# Side-chain substitutions in a minibinder against a cyanobacterial peptidase

The target is Peptidase S1 from Leptolyngbya sp. FACHB-261, possibly a single domain of it: MLNSSDLGSSALAQSSAQENEPNVLFRNVSLSPGFRPDPSKLHGLSGGAITASTKAGKATTETGPCNGFVDDRPDHELTLSSAFNYLNLRVRSTGDTMLLVKGPGGSWCNDNAAATPTATTTNINPAISGRWLPGTYQVWIGSKQQGEYLPYVLEITQSPVPIQP

The starting design is a 66-residue minibinder: MKFKEIFLELMQKRIDKGELTIKDNEVLSIKVQKEEKEELAKMSDSEMKKFLEKKMEEQVQKIKNQ

The site combines target strand residues, including H43, L45 and D75, with loops bearing L25, F26, D71 and Y149. Two binder helices meet this mixture of nonpolar and charged groups. All structures and outcomes are computed rather than measured, each change in binding expressing how a structure prediction model rates the variant's interface.

## Polar contacts of the two helices

The substitution K4->N, in the first helix, gives a far poorer predicted binder. The original lysine lies against target F26, D71 and Y149, hydrogen-bonds to the backbone of L45 and G47, and forms a salt bridge with D75. The variant cannot be placed reliably, but asparagine probably lacks both the reach and the charge for this role.

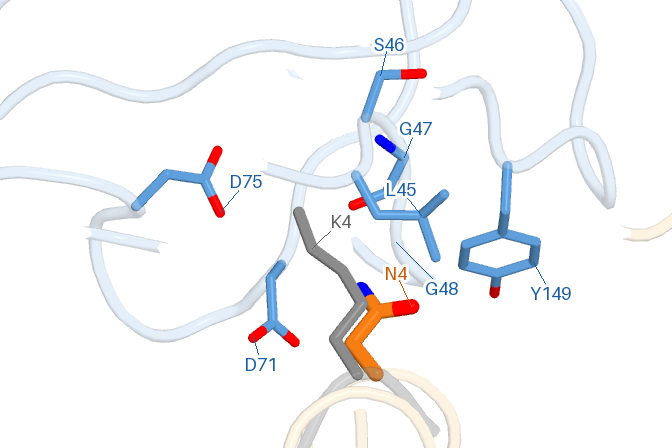
K4->N laid onto the earlier pose, with the old side chain gray, the new one orange, and target residues including L45, D71, D75 and Y149 blue. These views use one predicted model apiece and draw its polar contacts as dashes; the text goes by what most predictions agree on, which may be fewer bonds.

In the second helix, E26->D leaves predicted binding about the same. Glutamate hydrogen-bonds to target H43 and touches V153, whereas the shorter aspartate only grazes P151. The original contacts therefore seem dispensable, but the substitution is not adopted.

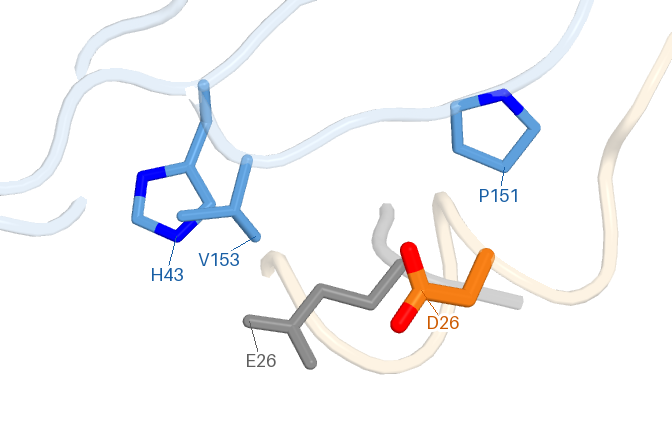
Binder E26->D with target H43, P151 and V153.

## The face of the first helix

With F7->Y, predicted binding is essentially unchanged. Either ring rests on target L45, and the added hydroxyl finds no evident partner. The starting design remains the best so far.

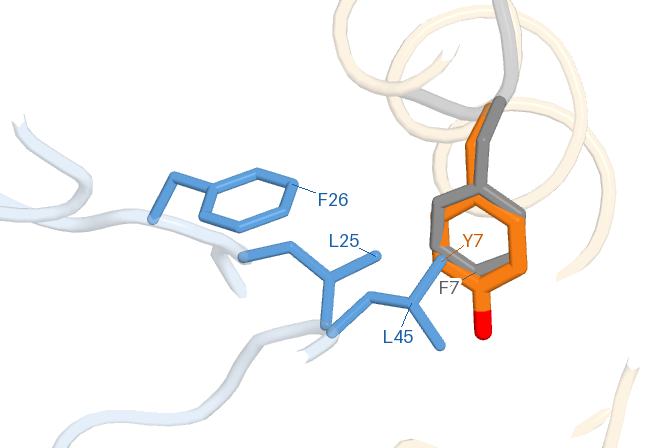
Binder F7->Y with target L25, F26 and L45.

The L8->I variant is predicted to bind more weakly. Leucine covers target L25 and F26, while the variant's placement is too uncertain to assign contacts. Isoleucine branches next to the backbone, which may suit the helix or this surface less well.

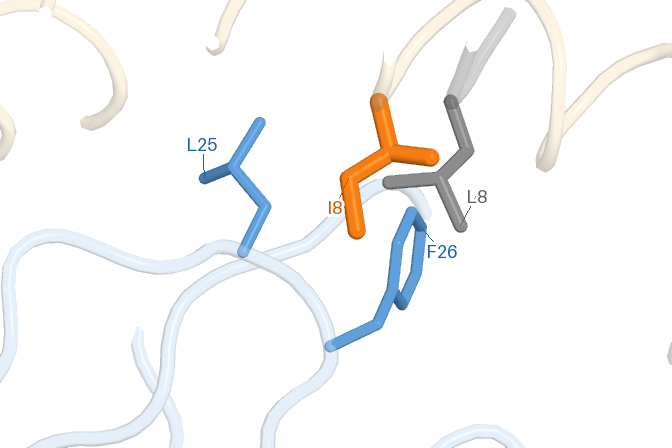
Binder L8->I with target L25 and F26.

At the same position, L8->K yields a better predicted binder and is carried forward. Lysine also lies against target L25 and F26, so the contacts alone do not explain the gain. Its unbranched chain plausibly supplies nonpolar contact while leaving the charged tip in water.

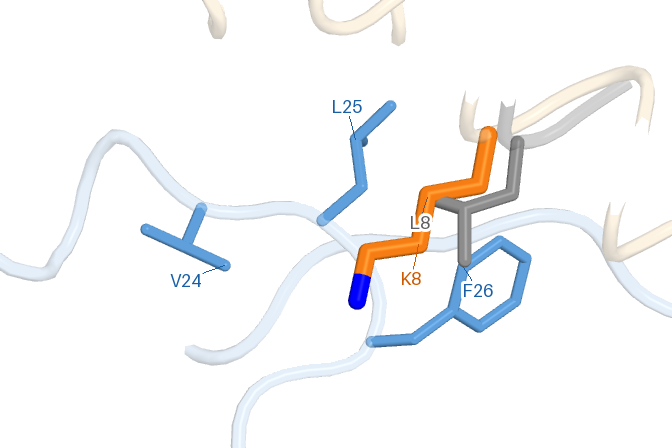
Binder L8->K with target V24, L25 and F26.

Added to this design, E5->K makes a poorer predicted binder. Glutamate forms a salt bridge with target R73, whereas lysine only brushes N20, L25 and F26. The binder shifts, separating its F7 from target F26 and its K8 and M11 from target L25. Reversing a charge beside the arginine probably drives the movement.

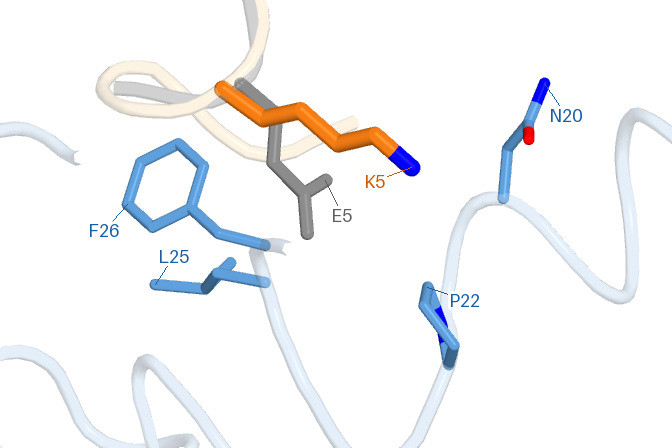
E5->K with target N20, P22, L25 and F26, the old binder laid onto the new pose.

Further along the helix, the I15->F variant is predicted to bind more weakly. The ring keeps isoleucine's contact with target L25 and also reaches N23. Binder F7 and M11 gain contacts, but K4 and F7 lose target F26, and binder K8 loses target L25. The extra bulk may disturb the helix's fit.

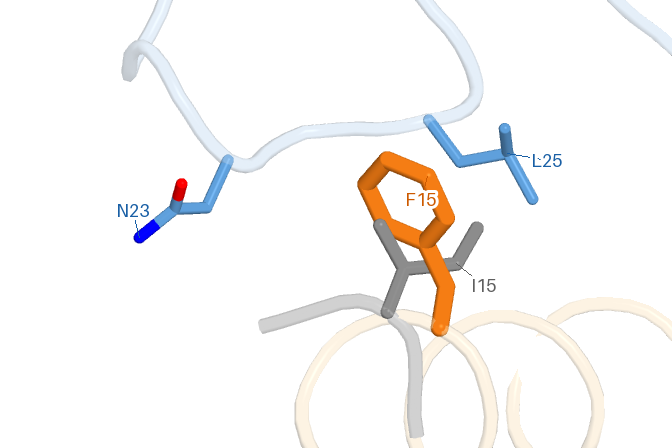
Binder I15->F with target N23 and L25.

F7->L produces a poorer predicted binder than the best design so far. Leucine retains target L45 but exchanges F26 for Y149. Among other changes, binder K8 gains a salt bridge with target D75, binder K8 and N25 leave target L25, and binder E26 loses its hydrogen bond to target H43. The ring may support a more favorable overall arrangement.

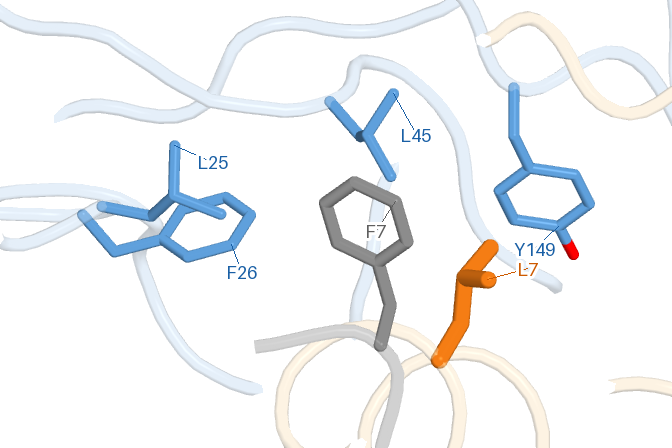
Binder F7->L with target L25, F26, L45 and Y149.

## The periphery of the second helix

The E36->N variant is predicted to bind far more tightly and becomes the best design so far. Neither residue makes a lasting contact with the target, yet the binder shifts. Its E26 and I30 now meet target P151, and its S29 meets target L45. Binder F7, K8 and N25 lose contacts with target F26, L25 and G44, respectively. Removing a negative charge may favor this seating indirectly, but the contacts do not reveal how.

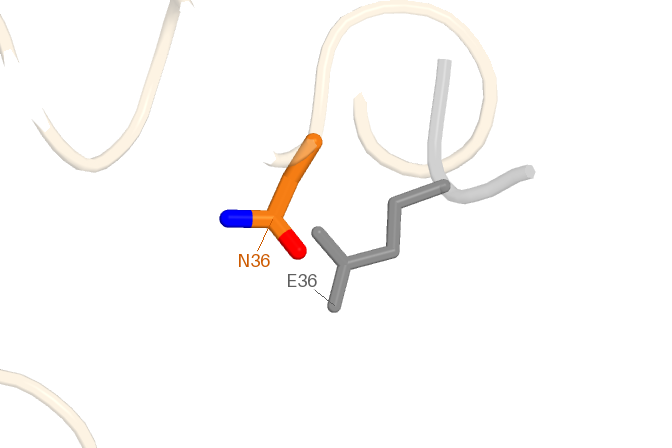
E36->N with the old binder laid onto the new pose and no target residue near enough to draw.

## Nonpolar contacts across both helices

In the design carrying L8->K/E36->N, F7->Y gives a poorer predicted binder. Both rings again touch target L45, leaving the loss unexplained. Since this substitution is neutral in the starting design, tolerance of the hydroxyl appears to depend on the surrounding sequence or pose.

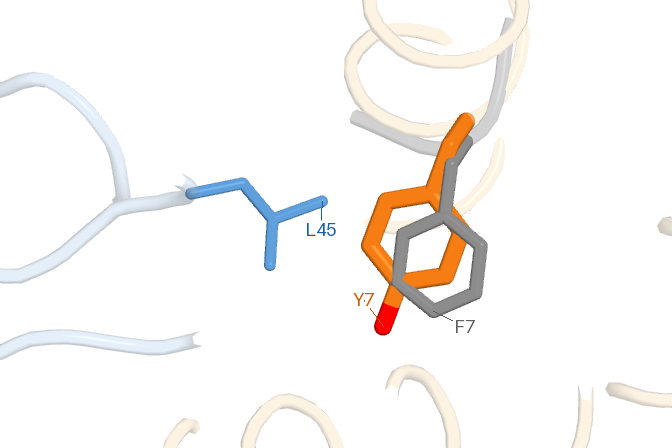
Binder F7->Y with target L45.

Near the start of the first helix, F3->L makes a much poorer predicted binder. Leucine, like phenylalanine, contacts target Y149, but the binder moves. A flat aromatic ring may hold against the tyrosine in a way that a branched aliphatic chain cannot.

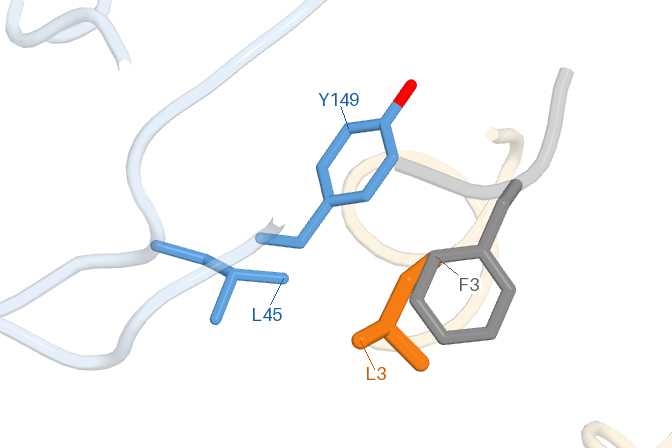
Binder F3->L with target L45 and Y149.

With I22->Q in the second helix, the design is predicted to bind far more weakly. Isoleucine spans target N23, L25 and H43, while glutamine keeps only H43, adding a hydrogen bond to it. That bond apparently cannot replace the broader nonpolar coverage.

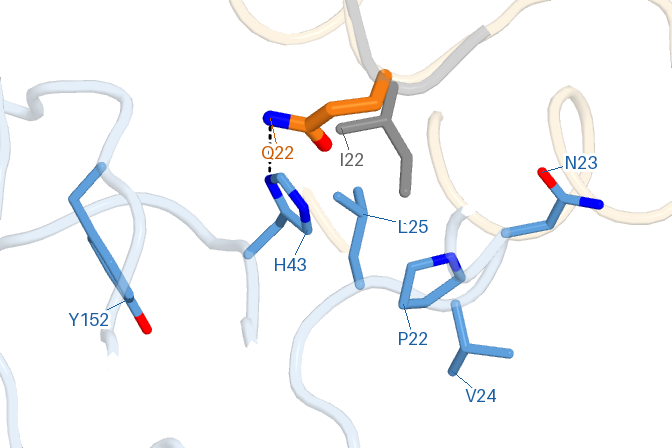
Binder I22->Q with target residues including N23, L25 and H43.

The F3->V variant is a far poorer predicted binder. It has no dependable placement, so the fate of the contact with target Y149 is unknown. Together with the leucine result, this suggests that binder position 3 needs the size or flatness of a ring.

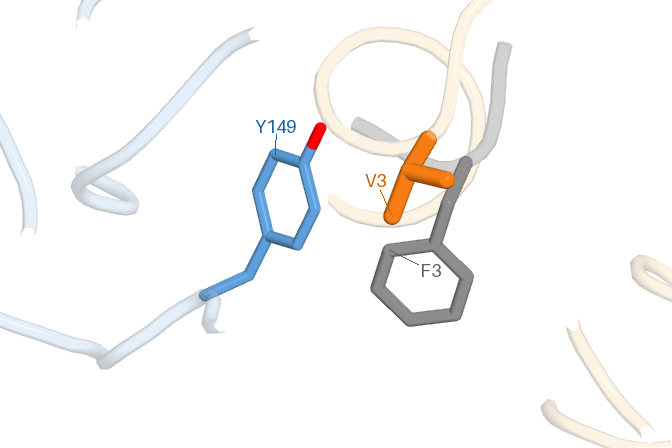
Binder F3->V with target Y149.

## The surface around target L25

N25->F, in the second helix, gives a better predicted binder and is retained. Asparagine touches target L25, whereas phenylalanine extends across L25, G44 and L45, although binder M11 draws away from target L25. The larger side chain probably buries more of the nonpolar surface between loop and strand.

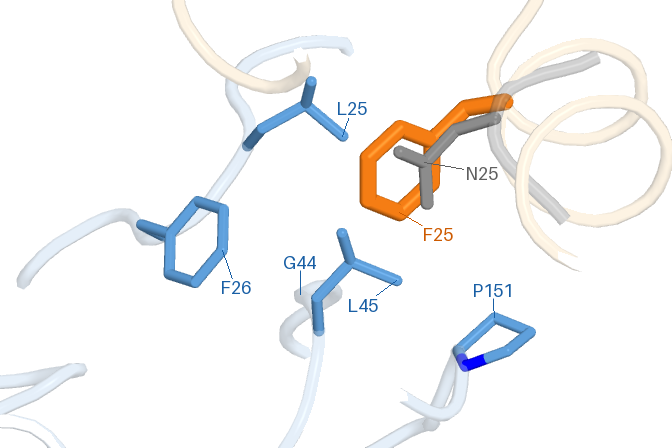
Binder N25->F with target L25, F26, G44, L45 and P151.

On this background, the M11->W variant is predicted to bind much more weakly. Both side chains only skim target L25 from the first helix. Elsewhere, binder F3 gains target L45, but binder K4 loses a salt bridge with target D71, and binder E5 approaches that same acidic residue. The bulky indole may thus upset charge pairing at a distance.

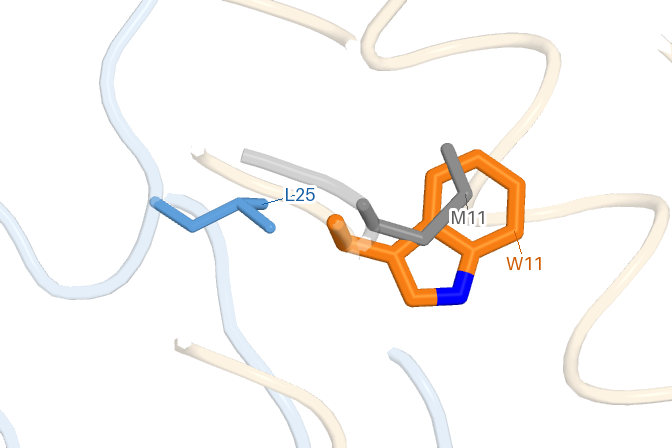
Binder M11->W with target L25.

F25->M makes no appreciable difference to predicted binding, and phenylalanine stays. Methionine keeps target L25 and L45 and trades G44 for P151, while binder M11 regains target L25. Hydrophobic bulk, more than aromaticity, seems to matter here.

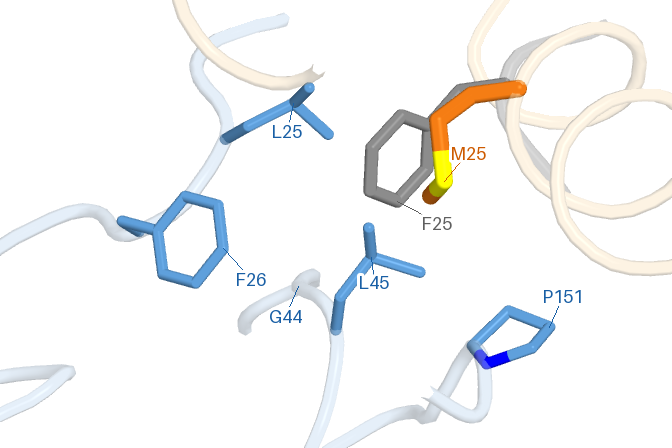
Binder F25->M with target L25, F26, G44, L45 and P151.

## The interface as a whole

The best design overall carries L8->K/N25->F/E36->N and is predicted to bind far more tightly than the starting design, with a confidently modelled interface.

Its sequence is: MKFKEIFKELMQKRIDKGELTIKDFEVLSIKVQKENKEELAKMSDSEMKKFLEKKMEEQVQKIKNQ

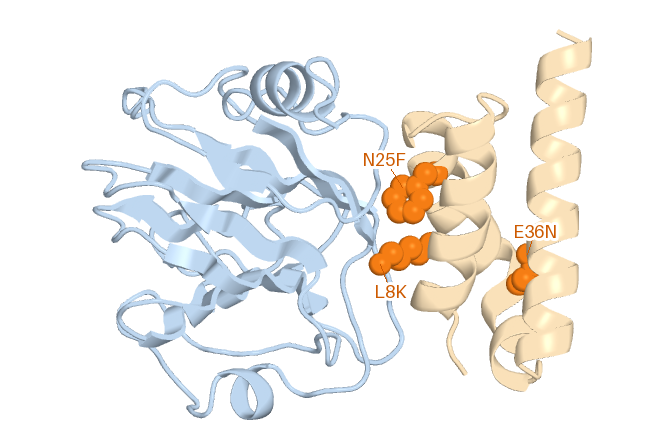
The final complex, with the target pale blue, the binder pale orange and the side chains that differ from the start as orange spheres.

On the binder's first helix, the predictions favor lysine at position 4, reaching target D71, D75 and the nearby backbone. They favor phenylalanine at binder positions 3 and 7, against target Y149 and L45 respectively. Position 8 does best with lysine beside target F26, and position 15 prefers isoleucine to a ring. Binder Q12 hydrogen-bonds to the backbone of target N23 and L25, though its contribution is untested.

On the second helix, the predictions favor isoleucine at position 22 against target H43, and phenylalanine or methionine at position 25 over target L25 and L45. Asparagine is preferred to glutamate at position 36, despite lying outside the contact surface. The binder changes to avoid, by the same predictions, are smaller aliphatic residues at 3 or 7, tyrosine at 7, a short neutral residue at 4, charge reversal at 5, isoleucine at 8, tryptophan at 11 and a polar amide at 22.